# Editing a nanobody against the Chitinophaga ribonuclease P protein component

Target sequence: MVIAIKTYSFTKEERLKSRKLIETLFREGKAFSVFPYRVVYMPLPPADSKYPVQAGFSASSRHFPHAVDRNRVKRLTRECYRLQKHSLYTHLEQQATQLAVFFIYTDKKIADFSTLQHKISVILNRLKKETGITKA

Starting nanobody (VHH) sequence: QVKLEESGGGLVQAGRSLRLSCAASEHLSDLLKVGWFRQAPGKERESVAVIYAESGYTSYADSVKGRFTISRDNAKKTLYLQMNSLKPEDTAVYYCAAMRIDDPEFDSWGQGTQVTVSS

Folding the sequences together gives this model.
């Protein structure tokens, strides 16, 4: 049974950190918007990783000149993702697919948690559609 | 924020060449990508050329392909734009810009250098 270790943690192995991968993602990846987010994503080759997703989070320094606010926005986004990511993980595991994704916060105001949680759920459903072959 | 300073602008006759330089306050290899933008009077700012820091991939606006070349010297923390076969339509203020990995938008801009191409 896999449930016993099911945590909603966000580990180092789930972080999008490779500079080459980030460049490739921004150069070749696909994108969509679900306000207040812009989402850039790209399927990856199969890997031996425990986790099907490498995720990154950012906020515009133009809208948030202070690092405290940028970090707060990134933390809120990561928390909303962390709590809902398992449905995307299950989908990608069934598709034998790996994914790189970057969540970019684009508004100048920080929305409340419930709003962001809803928007992240919409984004995750969109990602399942965009990475699923079942929508043919 | 990366501090950026352009130089090399001026008045030049059509058909001639000009090289722009951009000095950066940090190593260009620490960024995601750097590039040149331009803004002609009454127009919106547009991308001219971009180079990615890790891979070295370049991208150019269609209007400058084959005439302009972006390059860098990481040791000197300097970005270059070689502009050949200049046209009056290239007249604009040229800006150097940088994008950091943790802020994937161009958030660092130079003050601009004027390029004027006479016929």
């Amino acid at each position: 049974m896999v449930i016993a270790i099911k945590t909603y943690s966000f580990t180092k192995e789930e972080r999008l950190k490779s500079r080459k991968l980030i460049e490739t993602l921004f150069r070749e990846g696909k994108a969509f918007s679900v306000f207040p987010y812009r989402v850039v994503y790209m399927p990856l080759p199969p890997a031996d990783s425990k986790y099907p997703v490498q995720a990154g989070f950012s906020a515009s320094s133009r809208h948030f000149p202070h690092a405290v606010d940028r970090n707060r926005v990134k933390r809120l986004t990561r928390e909303c993702y962390r709590l809902q990511k398992h449905s995307l993980y299950t989908h990608l595991e069934q598709q034998a697919t790996q994914l790189a994704v970057f969540f970019i916060y684009t508004d100048k105001k920080i929305a409340d948690f419930s709003t962001l949680q809803h928007k992240i759920s919409v984004i995750l459903n969109r990602l399942k559609k965009e990475t699923g072959i079942t929508k043919a | 924020q990366v501090k950026l300073e352009e130089s090399g602008g001026g008045l030049v006759q059509a058909g001639r060449s000009l090289r722009l330089s951009c000095a950066a306050s940090e190593h260009l290899s620490d960024l995601l990508k750097v590039g040149w933008f331009r803004q002609a009077p009454g127009k919106e700012r547009e991308s001219v050329a971009v180079i990615y820091a890790e891979s070295g991939y370049t991208s150019y606006a269609d209007s400058v392909k084959g005439r302009f070349t972006i390059s860098r010297d990481n040791a000197k923390k300097t970005l270059y734009l070689q502009m050949n076969s200049l046209k009056p339509e290239d007249t604009a203020v040229y800006y150097c810009a940088a994008m950091r990995i943790d802020d994937p938008e161009f958030d660092s801009w130079g003050q601009g250098t004027q390029v004027t191409v006479s016929s």

The target was the protein component of ribonuclease P from Chitinophaga, or possibly one domain of it. All structures and binding effects here are model predictions, and experiments might show something different. Residues are numbered sequentially along each chain, without an antibody numbering scheme.

The site spanned a target helix carrying R19, K20, I22, E23, F26 and R27, strands carrying S58 and I104, and a loop carrying S60, S61 and R62. In the starting design, the binder's CDR1 and CDR2 loops lay against the helix, while CDR3 reached from the helix across the strands to the loop. Each variant was made from, and compared with, the best design so far, called the parent sequence.

## 1. P104W

The binder's P104, in CDR3, rested against target F26, S58 and I104. Replacing it with tryptophan left predicted binding about the same.

W104 kept target F26 and I104 and traded S58 for F102, while binder D103 stopped packing against target S60. The gains and losses may have cancelled. The edit was not kept.

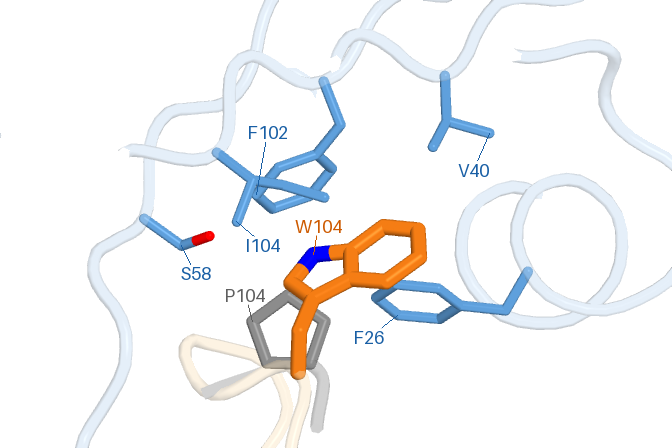
P104W with target F26, V40, S58, F102 and I104, showing the old side chain in gray, the new one in orange and target residues in blue. Throughout, dashed lines are the polar contacts of just the one model drawn; only those that persist from model to model count as bonds in the text.

## 2. Y52W

In CDR2, binder Y52 lay against E23 and R27 of the target helix. The change to tryptophan was computed to be favorable, and this variant became the parent sequence.

W52 retained those neighbors and also reached target F26, although binder A53 lost its backbone hydrogen bond to target E23. The larger ring probably covered more of the helix's nonpolar surface.

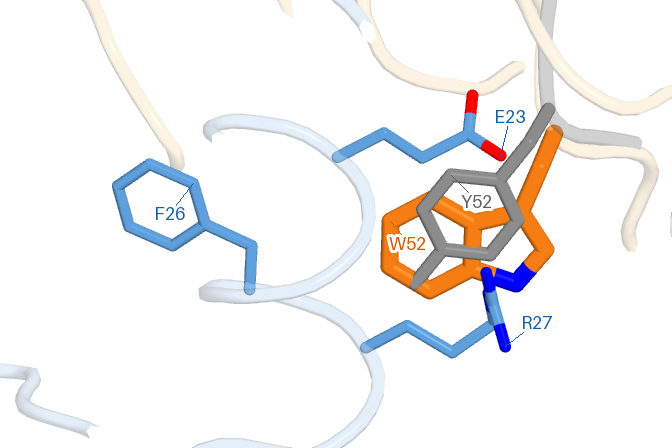
Y52W with target E23, F26 and R27.

## 3. L32S/D107E

This variant put a small polar serine at binder L32, a CDR1 residue that packed against target E23 and F26. It also lengthened D107, a CDR3 residue hydrogen-bonded to target S61. The modelled interaction got much weaker, and neither edit was retained.

S32 only grazed target R19, E107 hardly reached target S61, and binder E54 lost its packing against target E23. Removing leucine's hydrophobic contact was a plausible cause, but the effects of the edits could not be separated.

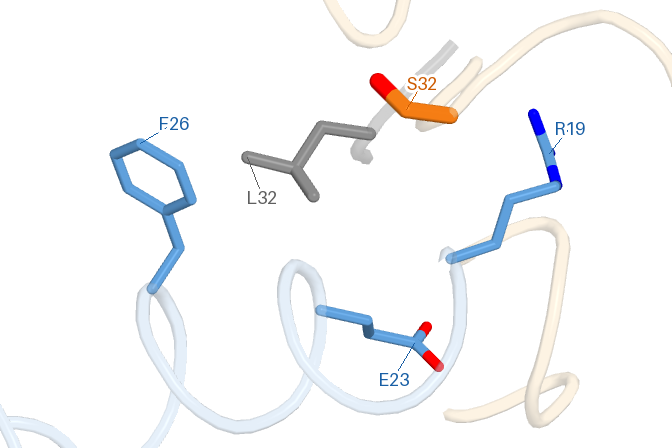
L32S with target R19, E23 and F26.

## 4. L32V/S55A

Binder L32, beside target E23 and F26, was shortened to valine. In CDR2, alanine replaced S55, which hydrogen-bonded to target E23 through both backbone and side chain. The variant was predicted to bind far more weakly and was dropped.

No reliable binding arrangement emerged, so new contacts could not be assigned. Valine has less reach than leucine, and alanine lacks serine's hydroxyl; either loss could have mattered.

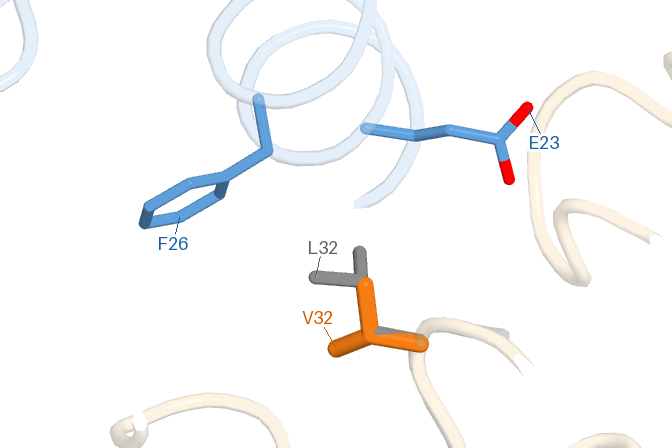
L32V with target E23 and F26, the variant superimposed on the earlier design's pose.

## 5. D30N

The binder's D30, in CDR1, made only glancing contact with target R19. Swapping its carboxylate for a neutral amide made no appreciable difference to computed binding, and the parent sequence stayed as it was.

N30 formed a backbone hydrogen bond to target R19. Since that bond used the main chain, the side chain's identity seemed to matter little in this setting.

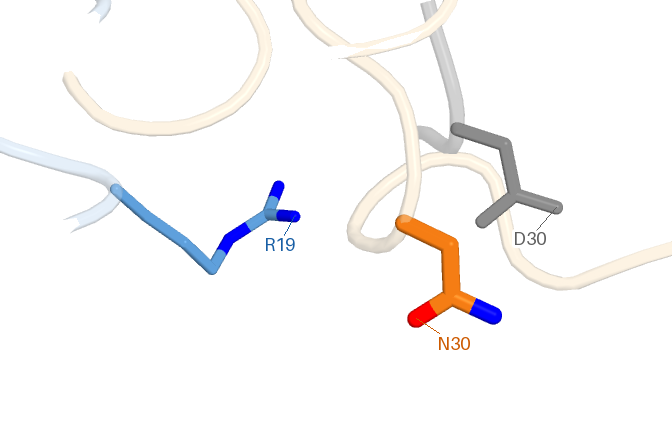
D30N with target R19.

## 6. P104N/D107K

Both edits fell in CDR3. Asparagine replaced P104, which in this parent sequence touched target F26 and I104, and lysine replaced D107, the partner of target S61. The pair was computed to be unfavorable and was set aside.

The binder adopted a different pose, with a hydrogen bond between the backbones of N104 and target A31, and no lasting contact for K107. Losing proline's rigidity and nonpolar surface might have contributed, as might placing a positive charge near the loop bearing target R62. Neither effect was isolated.

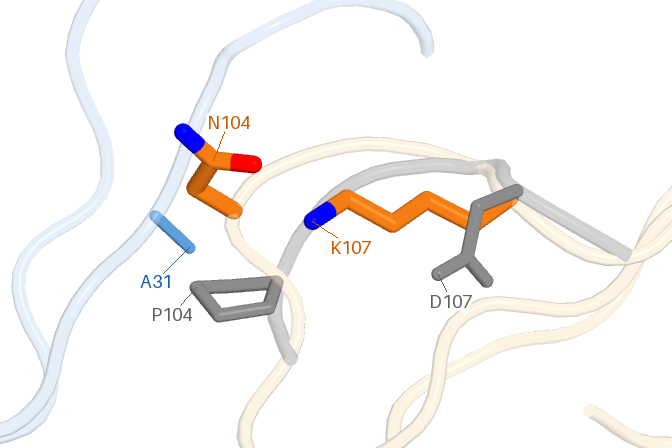
P104N/D107K with target A31, the old binder superimposed on the new pose.

## 7. W52D

Binder W52, which covered target E23, F26 and R27, was changed to aspartate. Predicted binding became much weaker, so tryptophan stayed.

The binder could not be placed on the target with confidence. A short, charged side chain presumably could not replace the ring's broad packing surface, and it may also have been repelled by target E23.

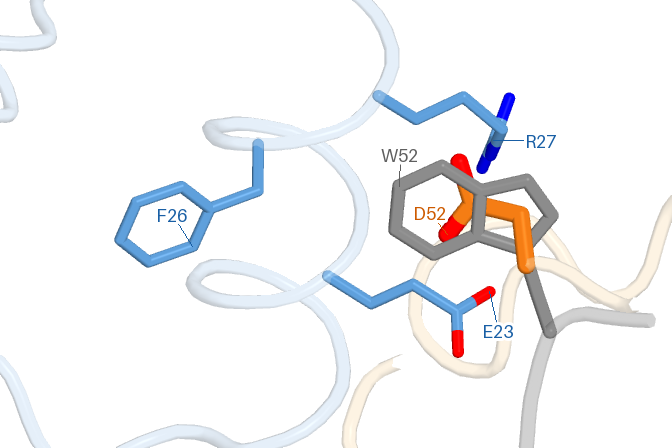
W52D with target E23, F26 and R27, the variant superimposed on the earlier design's pose.

## 8. W52S/E54H

Serine replaced binder W52, the ring against target E23, F26 and R27, and histidine replaced its CDR2 neighbor E54. That glutamate formed a salt bridge with target R19, leaned on K20 and E23, and made a backbone hydrogen bond to E23. Together the edits were computed to be strongly unfavorable and were discarded.

There was no dependable pose to inspect. The variant had given up both an aromatic surface and a negative charge suited to the basic end of the helix, and either could have accounted for the result.

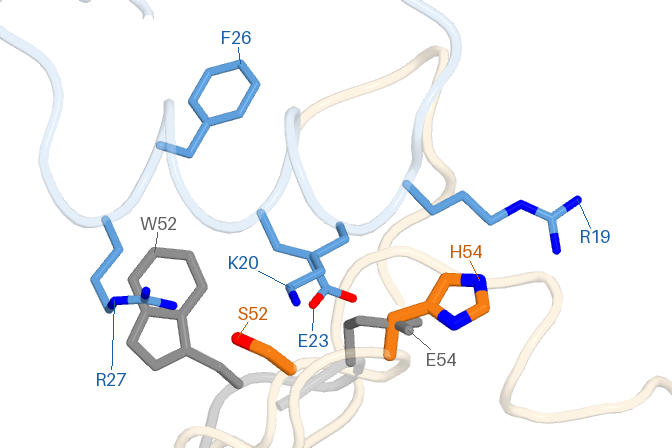
W52S/E54H with target R19, K20, E23, F26 and R27.

## 9. W52E

Glutamate was next placed at binder W52, facing target E23, F26 and R27. The modelled interaction got weaker, and the parent sequence was unchanged.

E52 packed against target E23 and R27 and formed a salt bridge with R27, but it missed F26 and sat near the like charge of E23. Binder A53 regained its backbone bond to target E23, while binder E54 and I101 lost packing against target E23 and I22, respectively. Glutamate's reach to R27 may explain why it held a pose where aspartate had not, but the salt bridge apparently did not repay the lost packing and added repulsion.

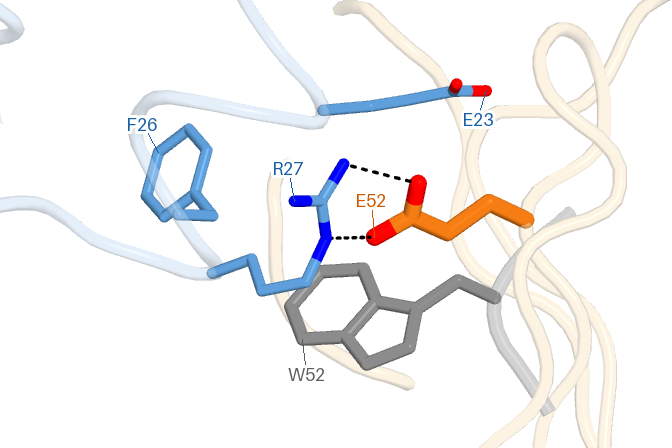
W52E with target E23, F26 and R27.

## 10. S29T

In CDR1, binder S29 hydrogen-bonded to target R19 through its backbone. With threonine there, the nanobody was predicted to bind about as tightly as before. The edit was not carried forward.

T29 merely brushed target R19, suggesting that this particular hydrogen bond contributed little by itself.

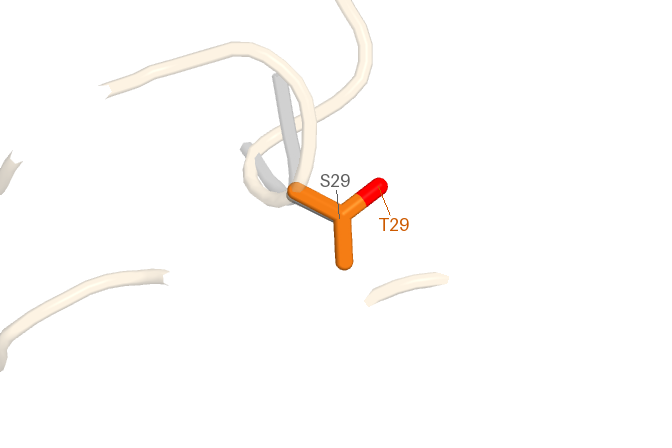
S29T, with no target residue near enough to be drawn.

## 11. L32V

Valine was now tried alone at binder L32, next to target E23 and F26. The edit was computed to be highly unfavorable and was rejected.

No trustworthy pose was found. L32V was thus enough to produce a large predicted loss without S55A, whose own effect remained unknown. Valine is hydrophobic, but it is shorter and branches closer to the backbone, so it probably could not fill leucine's space.

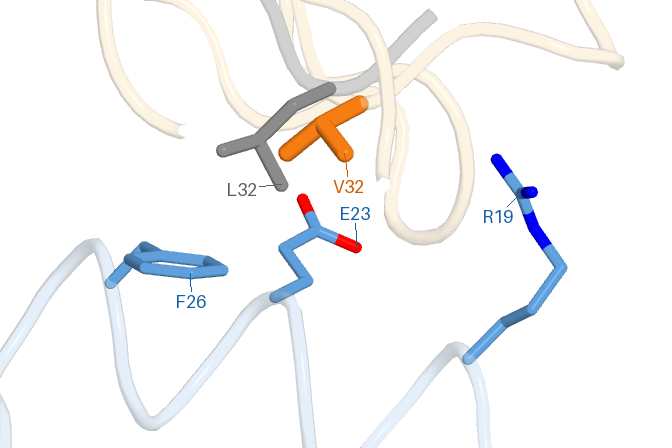
L32V with target R19, E23 and F26.

## 12. D30N/D107P

Asparagine again replaced binder D30, at the fringe of target R19, while proline replaced binder D107, hydrogen-bonded to target S61. This variant was predicted to bind more tightly, and both edits entered the parent sequence.

N30 still only skimmed target R19, and P107 had no persistent target contact. However, binder F106 now packed against target S60 and R62, and binder A53 recovered its backbone bond to target E23. Binder E105 lost its hydrogen bond to target S60.

Because D30N alone had been neutral on the same parent sequence, D107P was the likelier contributor, though a joint effect was possible. Proline may have constrained CDR3 so that F106 met the target loop.

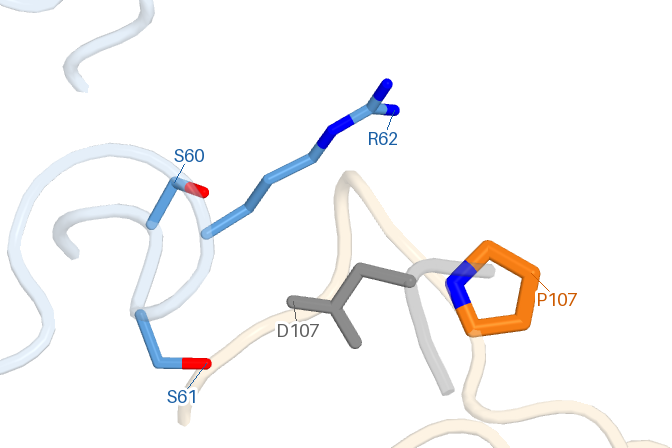
D107P with target S60, S61 and R62.

## 13. L32Y

Binder L32, nestled against target E23 and F26, was enlarged to tyrosine. The modelled interaction got far weaker, and leucine was retained.

The prediction did not settle on a reliable complex. Tyrosine may have been too bulky. Taken with the serine and valine variants, this suggested that the position depended on leucine's particular size and shape.

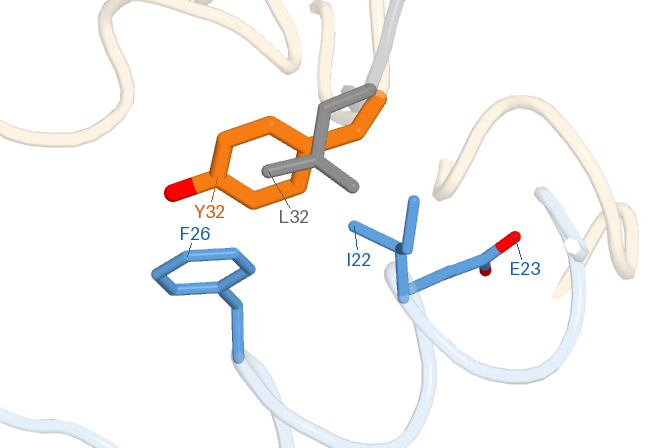
L32Y with target I22, E23 and F26.

## 14. D102M

In CDR3, binder D102 lightly touched target S58 and A59. Methionine was computed to be roughly neutral and was not adopted.

M102 made the same marginal contacts, and binder A53 lost its backbone bond to target E23. The nonpolar side chain apparently found little to pack against.

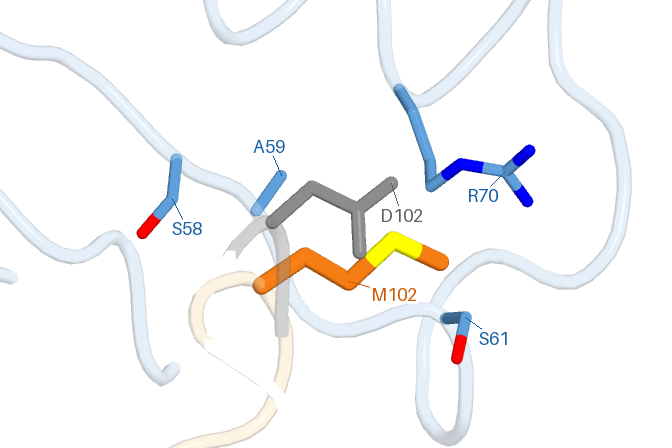
D102M with target S58, A59, S61 and R70.

## 15. D103E

Binder D103, in CDR3, lay against target S60 and S61 and hydrogen-bonded to both the backbone and side chain of S61. When it was lengthened to glutamate, the modelled interaction got stronger. The variant became the parent sequence.

E103 preserved those contacts, and the differences appeared nearby. Binder P104 gained target F102, and binder F106 left target R62 and gained I104 and T106. The extra methylene may have let CDR3 settle onto the strands while keeping its hold on the loop.

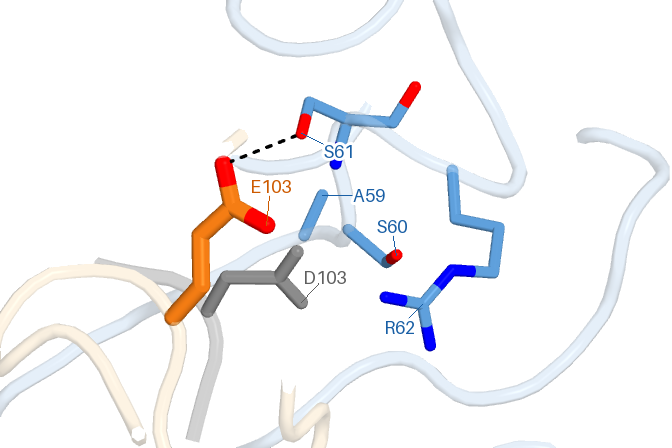
D103E with target A59, S60, S61 and R62.

## 16. I101S

Serine replaced binder I101, a CDR3 residue that packed against R19 and I22 of the target helix. The variant was predicted to bind much more weakly and was not kept.

The pose shifted, leaving S101 in faint contact with target R38. Target R19 lost its hydrogen bonds to the backbones of binder S29 and L31, and its salt bridge with binder E54. Isoleucine's nonpolar bulk had probably helped position the helix against CDR1 and CDR2 as well.

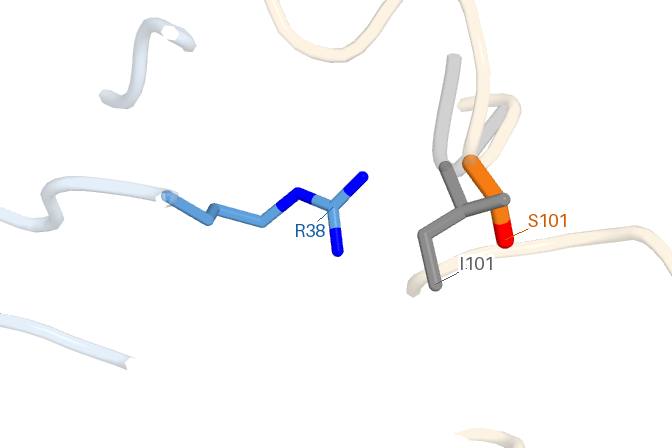
I101S with target R38, the old binder superimposed on the new pose.

## The final design

The best design was variant 15, which carried D30N/Y52W/D103E/D107P. It was predicted to bind much more tightly than the starting nanobody, and its interface was modelled with confidence.

Final sequence: QVKLEESGGGLVQAGRSLRLSCAASEHLSNLLKVGWFRQAPGKERESVAVIWAESGYTSYADSVKGRFTISRDNAKKTLYLQMNSLKPEDTAVYYCAAMRIDEPEFPSWGQGTQVTVSS

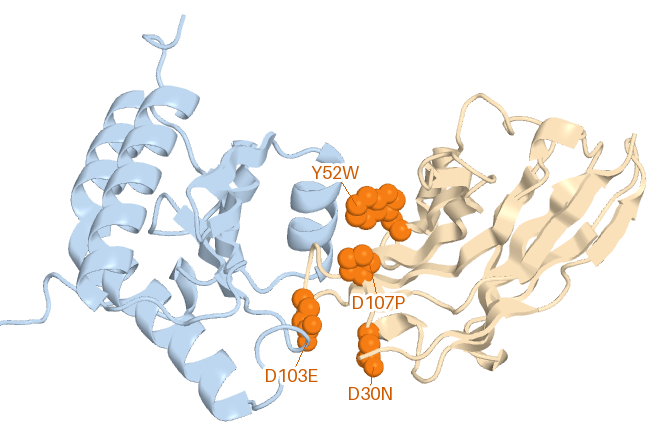
The whole final complex, with the target in pale blue, the binder in pale orange and side chains that differ from the start as orange spheres.

## What this target wants from a binder

Along the target helix, the predictions favored well-fitted hydrophobic side chains. Binder L32 lay against target I22, E23 and F26, binder W52 spanned target E23, F26 and R27, and binder I101 met target R19 and I22. Polar contacts surrounded this core: the CDR1 backbone and binder E54 held target R19, while the CDR2 backbone and binder S55 held target E23. The side chains of E54 and S55 were never edited alone, so their importance remained uncertain.

Across the target's strands and loop, the predictions favored glutamate at binder 103 to hydrogen-bond with target S61, and proline at binder 107, tested only alongside D30N. In the final model, binder F106 packed against target S60, H63, I104 and T106, binder E105 formed a salt bridge with target R38, and the backbone of binder P107 bonded to target R62. Binder 104 accepted either proline or tryptophan against target F26, F102 and I104. Single edits at binder 29, 30 and 102 made little difference.

The predictions argued against shrinking or enlarging binder L32, putting an acidic residue at 52, putting a small polar one at 101, or combining P104N with D107K. Overall, they favored preserving the close nonpolar fit around target I22 and F26 and adjusting CDR3 to lie against the neighboring strands and loop.